# Nanobody substitutions against UPF0102 protein DD619_00175

The target was UPF0102 protein DD619_00175 from Alphaproteobacteria.

Target sequence: MNNYHSGKWAEFLARMYLRLHGYRIIAKNITVGRGTTAGEIDIIACRHKCLVFAEVKKRRTLDEAAYAITRKQQLRLIKGAEVFAGSHPEYKNYDLRFDAILVRLPFTVKHLPNAWTA

Starting nanobody, numbered sequentially along the chain: QVQLQESGGGLVQAGGSLRLTCALSERTFGLEYMGWFRQPPGKEREFVASLYYSSGITHYTDSVKGRFTISRDNAENTLYLQMNSLKTEDTAVYYCAALFRSPGDPNEYELYWGQGTQVTVSS

The two are predicted to dock like this:
């Protein structure tokens, strides 16, 4: 599988993992905001009054989990989450959560709930 | 090694029914979910239905609610998808999937797929 297909496959596996666990996928590969303030979010999902903003990382080994998402990326995701929540009042009473989903092809997923905080 | 084999696909007229079967070749510790996905021509593989093994809770995508039923036979370790009132937009390759928790790591899972079975609904 070439790099383009393997990247799309990793994101697909992450979404299917979440769907099998009962999450509803709200959005995928979404940009929120405009211009230089735009935030990019890999997955927005929800379950049990929790709105989850997840970053998907494809890795050869799963021991890279702690260093896969930089503080700069975390702040970008937090900013995107603020914009999204501000434009969707239906989620105003939801808890917000930032997750990492690590994928080692062809079939392994490691889900790190609460991987970072604002 | 975990293997999944789908069967029961075929050609059917709109309004008809088919029953898909997915056989899990070996019971393994850690089975948490099974489900059905489909890939329509020229589109991404999409979620159809899932079953959580511990509680029996099911979920369906909106377009199949009331028409499709996911179920299992514990004695034969088999997952089913009963598809009624079929429409031409249900035409796809249907894939069975199983999600296992990895031994020794509570946050790690393995997602396995079958090879797929073709369903074609003609008008």
């Amino acid at each position: 599988m070439n790099n383009y297909h393997s990247g799309k496959w990793a994101e697909f596996l992450a979404r299917m993992y979440l769907r099998l666990h009962g999450y509803r996928i709200i959005a995928k590969n979404i940009t929120v905001g405009r211009g230089t303030t735009a935030g990019e979010i890999d997955i927005i999902a929800c379950r049990h009054k929790c709105l989850v903003f997840a970053e998907v990382k494809k890795r050869r080994t799963l021991d890279e989990a702690a260093y896969a998402i930089t503080r700069k990326q975390q702040l970008r995701l937090i900013k995107g989450a603020e914009v999204f929540a501000g434009s969707h009042p239906e989620y105003k009473n939801y808890d917000l959560r930032f997750d990492a989903i690590l994928v080692r092809l062809p079939f392994t997923v490691k889900h790190l709930p609460n991987a970072w905080t604002a | 090694q975990v293997q999944l084999q789908e069967s029961g696909g075929g050609l059917v007229q709109a309004g008809g029914s088919l029953r898909l079967t997915c056989a899990l070749s070996e019971r393994t510790f850690g089975l948490e979910y099974m489900g059905w996905f489909r890939q329509p021509p020229g589109k991404e593989r999409e979620f159809v239905a899932s079953l959580y093994y511990s509680s029996g809770i099911t979920h369906y995508t909106d377009s199949v609610k009331g028409r499709f039923t996911i179920s299992r036979d514990n004695a034969e370790n088999t997952l089913y998808l009963q598809m009624n009132s079929l429409k031409t937009e249900d035409t796809a390759v249907y894939y069975c999937a199983a999600l296992f928790r990895s031994p020794g790591d509570p946050n790690e899972y393995e997602l396995y797929w079958g090879q797929g079975t073709q369903v074609t609904v003609s008008s």

All structures and binding changes reported here were predicted computationally, not observed experimentally.

## Around target L20 and H21

In round 1, the binder carrying L99V/N107Y was predicted to bind far more weakly than the starting design. In the original CDR3, L99 lay against target Y17, L20 and H21, while N107 touched target K110 and formed a backbone hydrogen bond with target H111. The variant could not be placed reliably, leaving the cause unresolved.

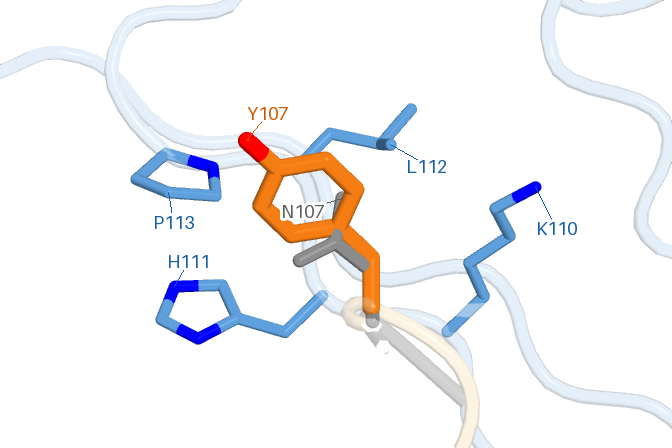
N107Y near target K110, H111, L112 and P113, with the old side chain gray, the new one orange and target residues blue. Throughout, dashed lines are the polar contacts of just the one model drawn; the description keeps to bonds found in a majority of the models.

Round 2 compared Y33I/G35V with the working design, still the starting sequence: predicted binding was far weaker. In CDR1, Y33 had covered target L20 and H21, and G35 had grazed L20. No reliable complex emerged, although a side chain replacing the glycine may have lacked room.

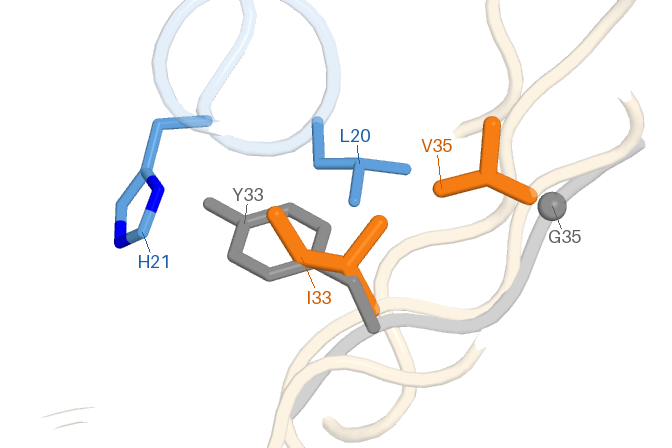
Y33I/G35V laid onto the earlier design's pose, beside target L20 and H21.

## The target strand and neighbouring helix

The Y109V/L111V variant of round 3 showed reduced predicted binding. Both CDR3 positions kept their backbone hydrogen bonds to the target strand. Position 109 retained target Y17 but exchanged H21 for target V109, and position 111 exchanged target L13 for M16. The smaller valines probably filled this hydrophobic surface less well.

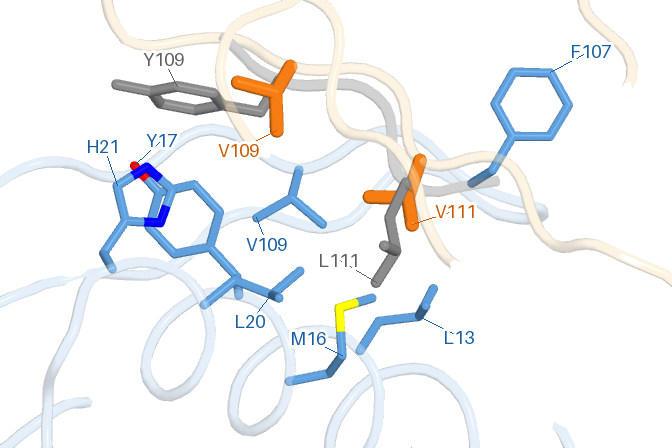
Y109V/L111V with target L13, M16, Y17, H21, F107 and V109.

Carrying S50Q/E110L in round 4, the binder was expected to be weaker than the working design. CDR2 position 50 still touched target L20, while position 110 shifted from target F107 to T108. These small changes did not explain the loss.

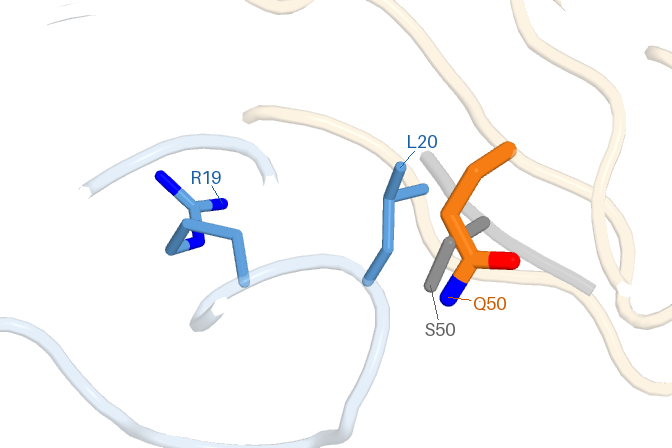
S50Q beside target R19 and L20.

Round 5 set N107D/E110S against the working design: predicted binding was about equivalent, and the pair was not kept. D107 preserved the contacts with target K110 and H111, whereas S110 only brushed target F107 and T108. The long glutamate at 110 therefore seemed dispensable.

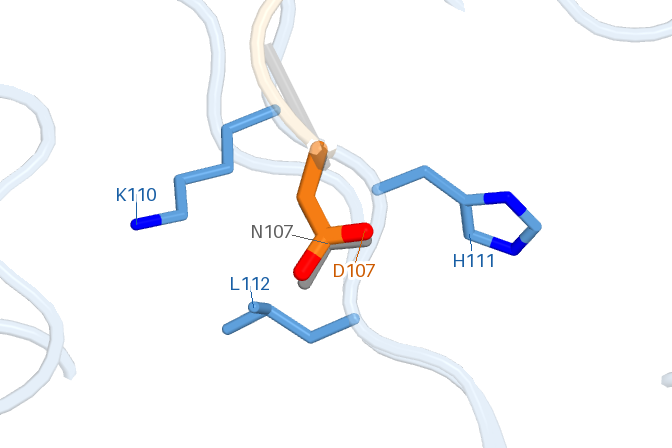
N107D with target K110, H111 and L112.

In round 6, the Y33F/S50Y/Y112K variant showed greatly reduced predicted binding. Y33 and S50 had both met target L20, and Y112 had rested on target F107. Without a dependable model of the complex, the three effects could not be separated.

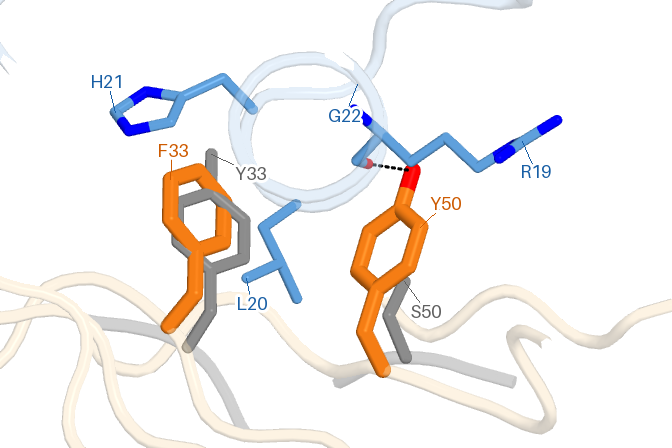
Y33F/S50Y near target R19, L20, H21 and G22.

With Y33V/N107Y in round 7, the binder was predicted to be stronger and became the working design. Y107 kept the contacts with target K110 and H111, and its ring also reached target L112 and P113. V33 retained target L20 but released H21, which binder Y52 now touched and hydrogen-bonded. Either change could have helped. Since N107Y was compatible with a gain here, L99V became the likelier problem in round 1.

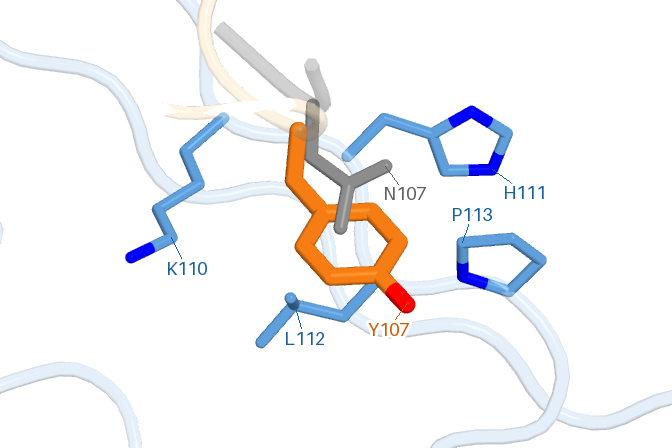
N107Y with target K110, H111, L112 and P113.

Round 8 compared S50N/L99I/E108H with this new working design: modelled binding was far weaker. H108 still touched target L62 and T108 but lost the glutamate's salt bridge to target R104. N50 kept a hydrogen bond to the target L20 backbone but no longer packed against that residue, while I99 gained contact with it. Binder Y52 also lost its hydrogen bond to target H21, so the damage may have been spread across the interface.

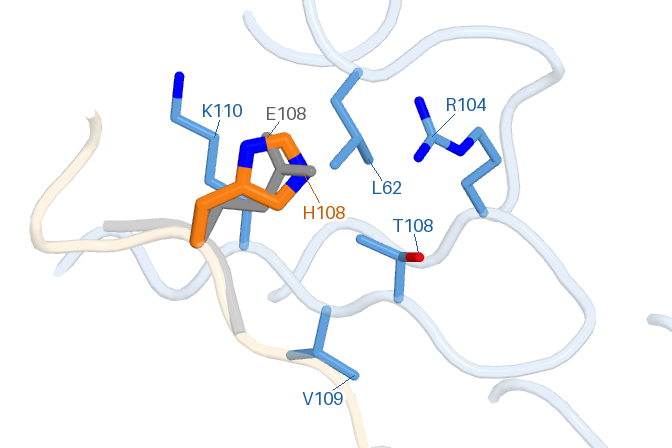
E108H with target L62, R104, T108 and K110.

## CDR3 positions 108 to 111 and nearby loops

The E108I/Y109F variant of round 9 showed improved predicted binding and was carried forward. I108 gave up the salt bridge to target R104 and lay against target L62 and K110, while F109 kept the tyrosine's contacts with target Y17 and V109. Nonpolar side chains apparently suited this stretch, and the salt bridge was not essential.

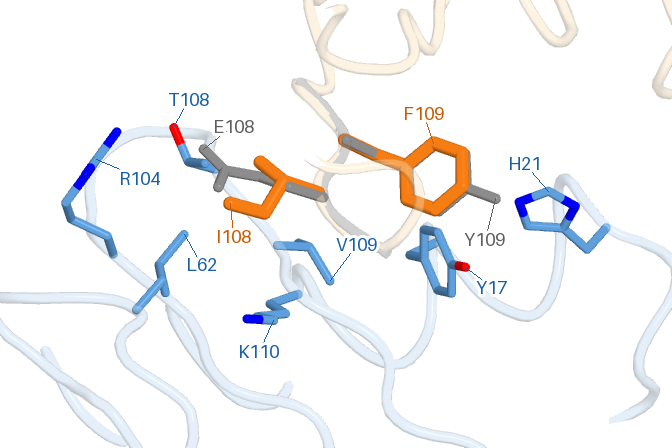
E108I/Y109F with target Y17, L62, R104, V109 and K110.

Carrying E32D/E110T/L111F in round 10, the binder was expected to be stronger, and it replaced the working design. L111 had packed only against target L20, whereas F111 spanned target L13, M16, Y17, L20, F107 and V109, keeping its backbone hydrogen bond. The ring plausibly filled a hydrophobic pocket between helix and strand. D32 and T110 also formed new hydrogen bonds, to target H21 and T108 respectively, so the credit could not be assigned to one substitution.

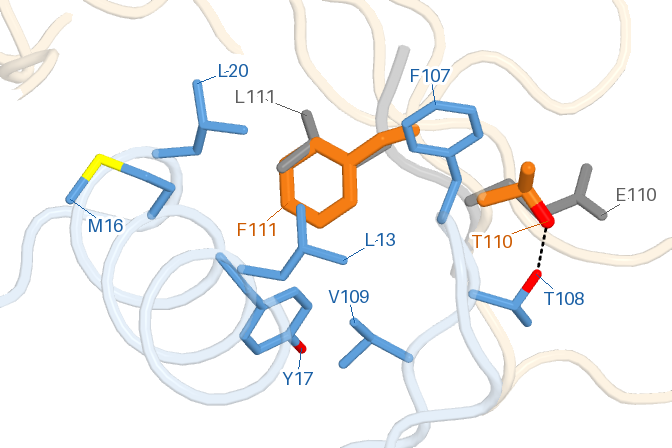
L111F/E110T with target L13, M16, Y17, L20, F107, T108 and V109.

Round 11 set S50F/F111Y against the working design: predicted binding was about the same, and neither was adopted. Y111 hydrogen-bonded to the backbone of target L13 and Y17 but packed less widely than phenylalanine. F50 still touched target L20 but lacked the serine's hydrogen bond to it. Gains and losses may have cancelled.

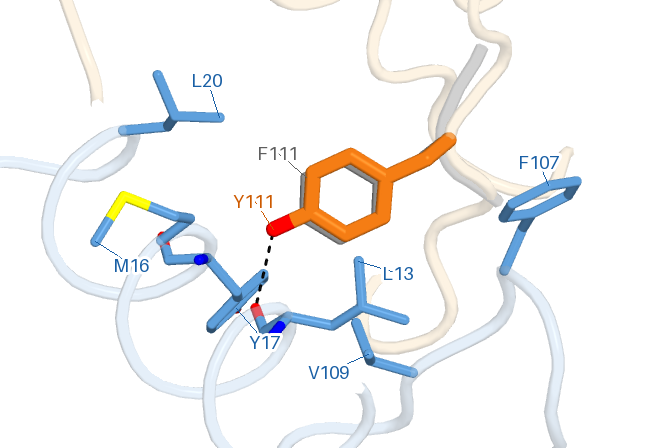
F111Y with target L13, M16, Y17, L20 and F107.

## Around target K110 and L20

In round 12, the S50F/D105R variant showed reduced predicted binding. F50 behaved as before, while R105 lost the aspartate's salt bridge to target K110 and found no lasting partner. Because S50F had been tolerated in round 11, the charge reversal near a lysine was the likelier cause.

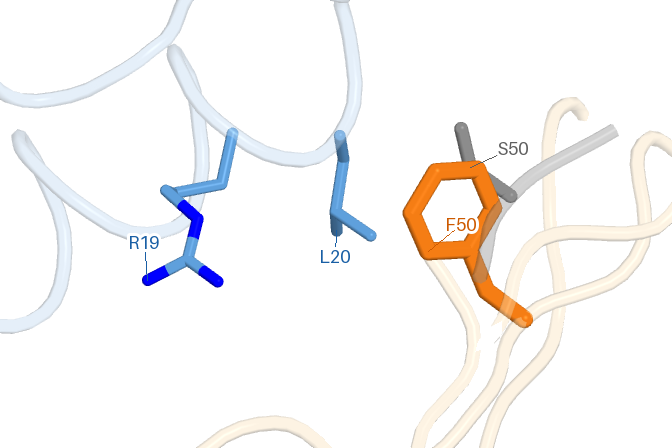
S50F beside target R19 and L20.

With D105L/F109I in round 13, the binder was predicted to be weaker. L105 likewise lost the salt bridge to target K110. I109 kept the contacts with target Y17 and V109, although binder L99 slipped off Y17. This again suggested a role for the aspartate, without excluding a cost from removing the ring at 109.

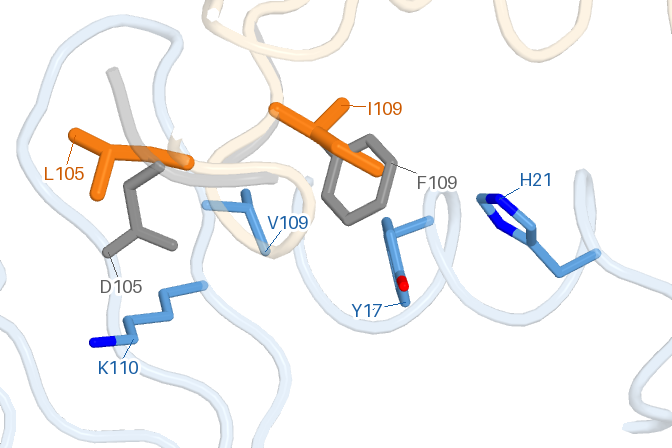
F109I/D105L with target Y17, H21, V109 and K110.

## The helix–strand pocket and its rim

Round 14 compared I108E/F111L, which restored two starting residues, with the working design: computed binding was weaker. E108 regained its salt bridge to target R104, but the packing of L111 shrank to target L13 alone. The recovered charge pair apparently did not offset the lost hydrophobic contact.

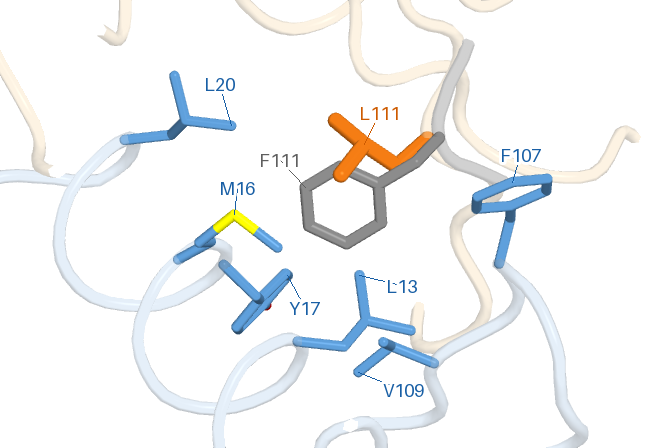
F111L with target L13, M16, Y17, L20, F107 and V109.

The L99Q/F111Y variant of round 15 showed greatly reduced predicted binding. Q99 still touched target Y17 and L20 and hydrogen-bonded to target H21, which binder D32 released. Y111 kept most of the phenylalanine's packing. As F111Y had been tolerated in round 11, the polar glutamine in a largely hydrophobic site was the main suspect.

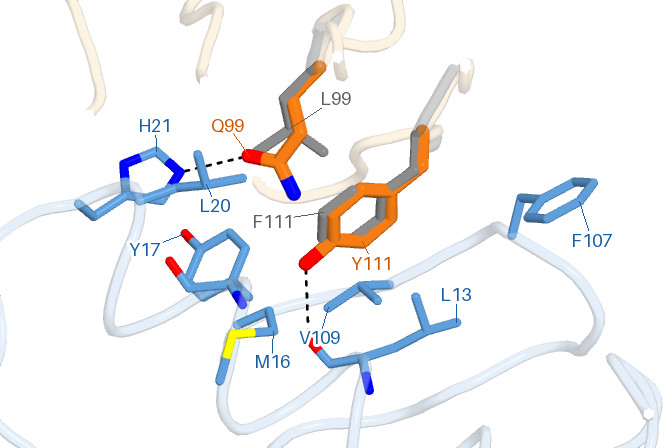
F111Y/L99Q with target L13, Y17, L20, H21 and F107.

Carrying Y52R/F111I in round 16, the binder was expected to be weaker. R52 lost the tyrosine's packing and hydrogen bond at target H21 and approached target R47, where like charges would repel. I111 packed only against target L13 and Y17. Both changes plausibly contributed.

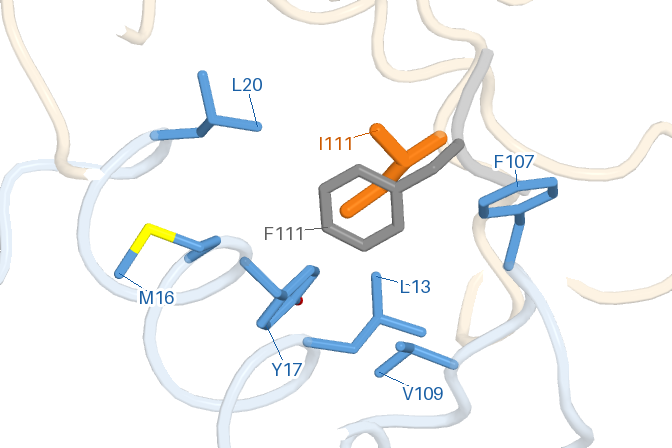
F111I with target L13, M16, Y17, L20, F107 and V109.

Round 17 set F109Y/T110D/F111L against the working design: predicted binding was weaker. Y109 added contact with target H21, and D110 preserved the hydrogen bond to target T108. L111 retained only its backbone bond to target F107, so an underfilled pocket was again the simplest explanation.

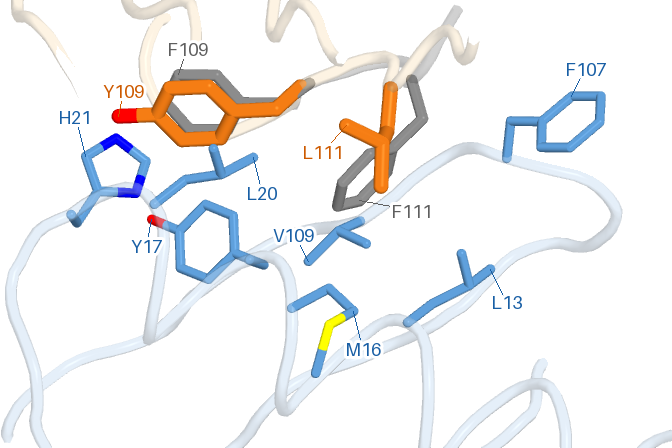
F111L/F109Y with target L13, Y17, L20, H21, F107 and V109.

In round 18, the G35Y/Y52H variant showed greatly reduced predicted binding. Y35 pressed against target L20, H52 lost hold of target H21, and the whole nanobody shifted. Framework F37 left target M16 and L20, and E44 lost its salt bridge to target R15. As in round 2, bulk at 35 may have prevented a close fit.

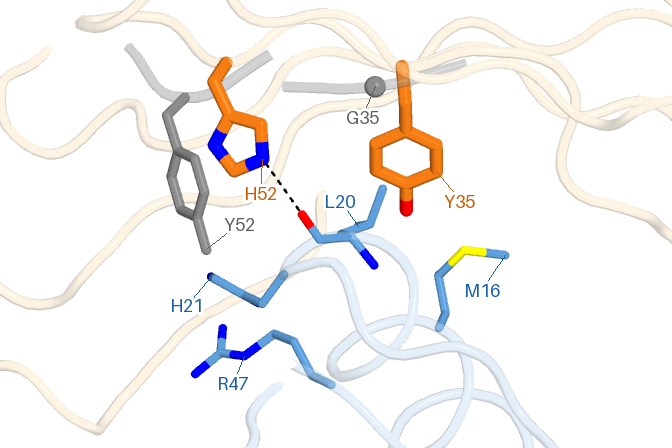
Y52H/G35Y with target M16, L20, H21 and R47.

## What the target wants from a binder

The best design was that of round 10, carrying E32D/Y33V/N107Y/E108I/Y109F/E110T/L111F. It was predicted to bind far more strongly than the starting nanobody, with a confidently modelled interface.

Final sequence: QVQLQESGGGLVQAGGSLRLTCALSERTFGLDVMGWFRQPPGKEREFVASLYYSSGITHYTDSVKGRFTISRDNAENTLYLQMNSLKTEDTAVYYCAALFRSPGDPYIFTFYWGQGTQVTVSS

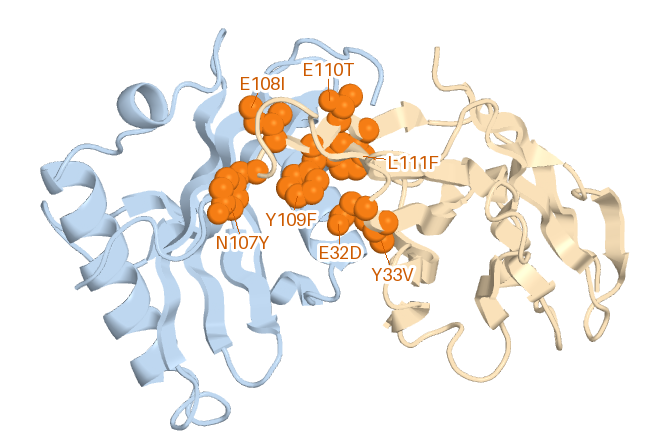
The final complex, with the target pale blue, the binder pale orange and side chains that differ from the start as orange spheres.

Because substitutions were always combined, individual preferences remained inferences. The predictions favored a CDR3 paired with the target strand through backbone hydrogen bonds, with an aromatic ring at binder position 111 filling the pocket between that strand and the helix. They also favored F109 and L99 against target Y17, nonpolar I108 beside target L62, and Y107 and acidic D105 at target K110.

Around target L20 and H21, the favored arrangement combined a small V33 with hydrogen-bonding D32, S50 and Y52, while binder T110 bonded to target T108. Framework F37, E44, R45, F47 and W113 completed the interface but were never varied. The predictions argued against enlarging binder G35, replacing L99, removing the acid at 105, placing a positive charge at 52, or using a smaller aliphatic side chain at 111.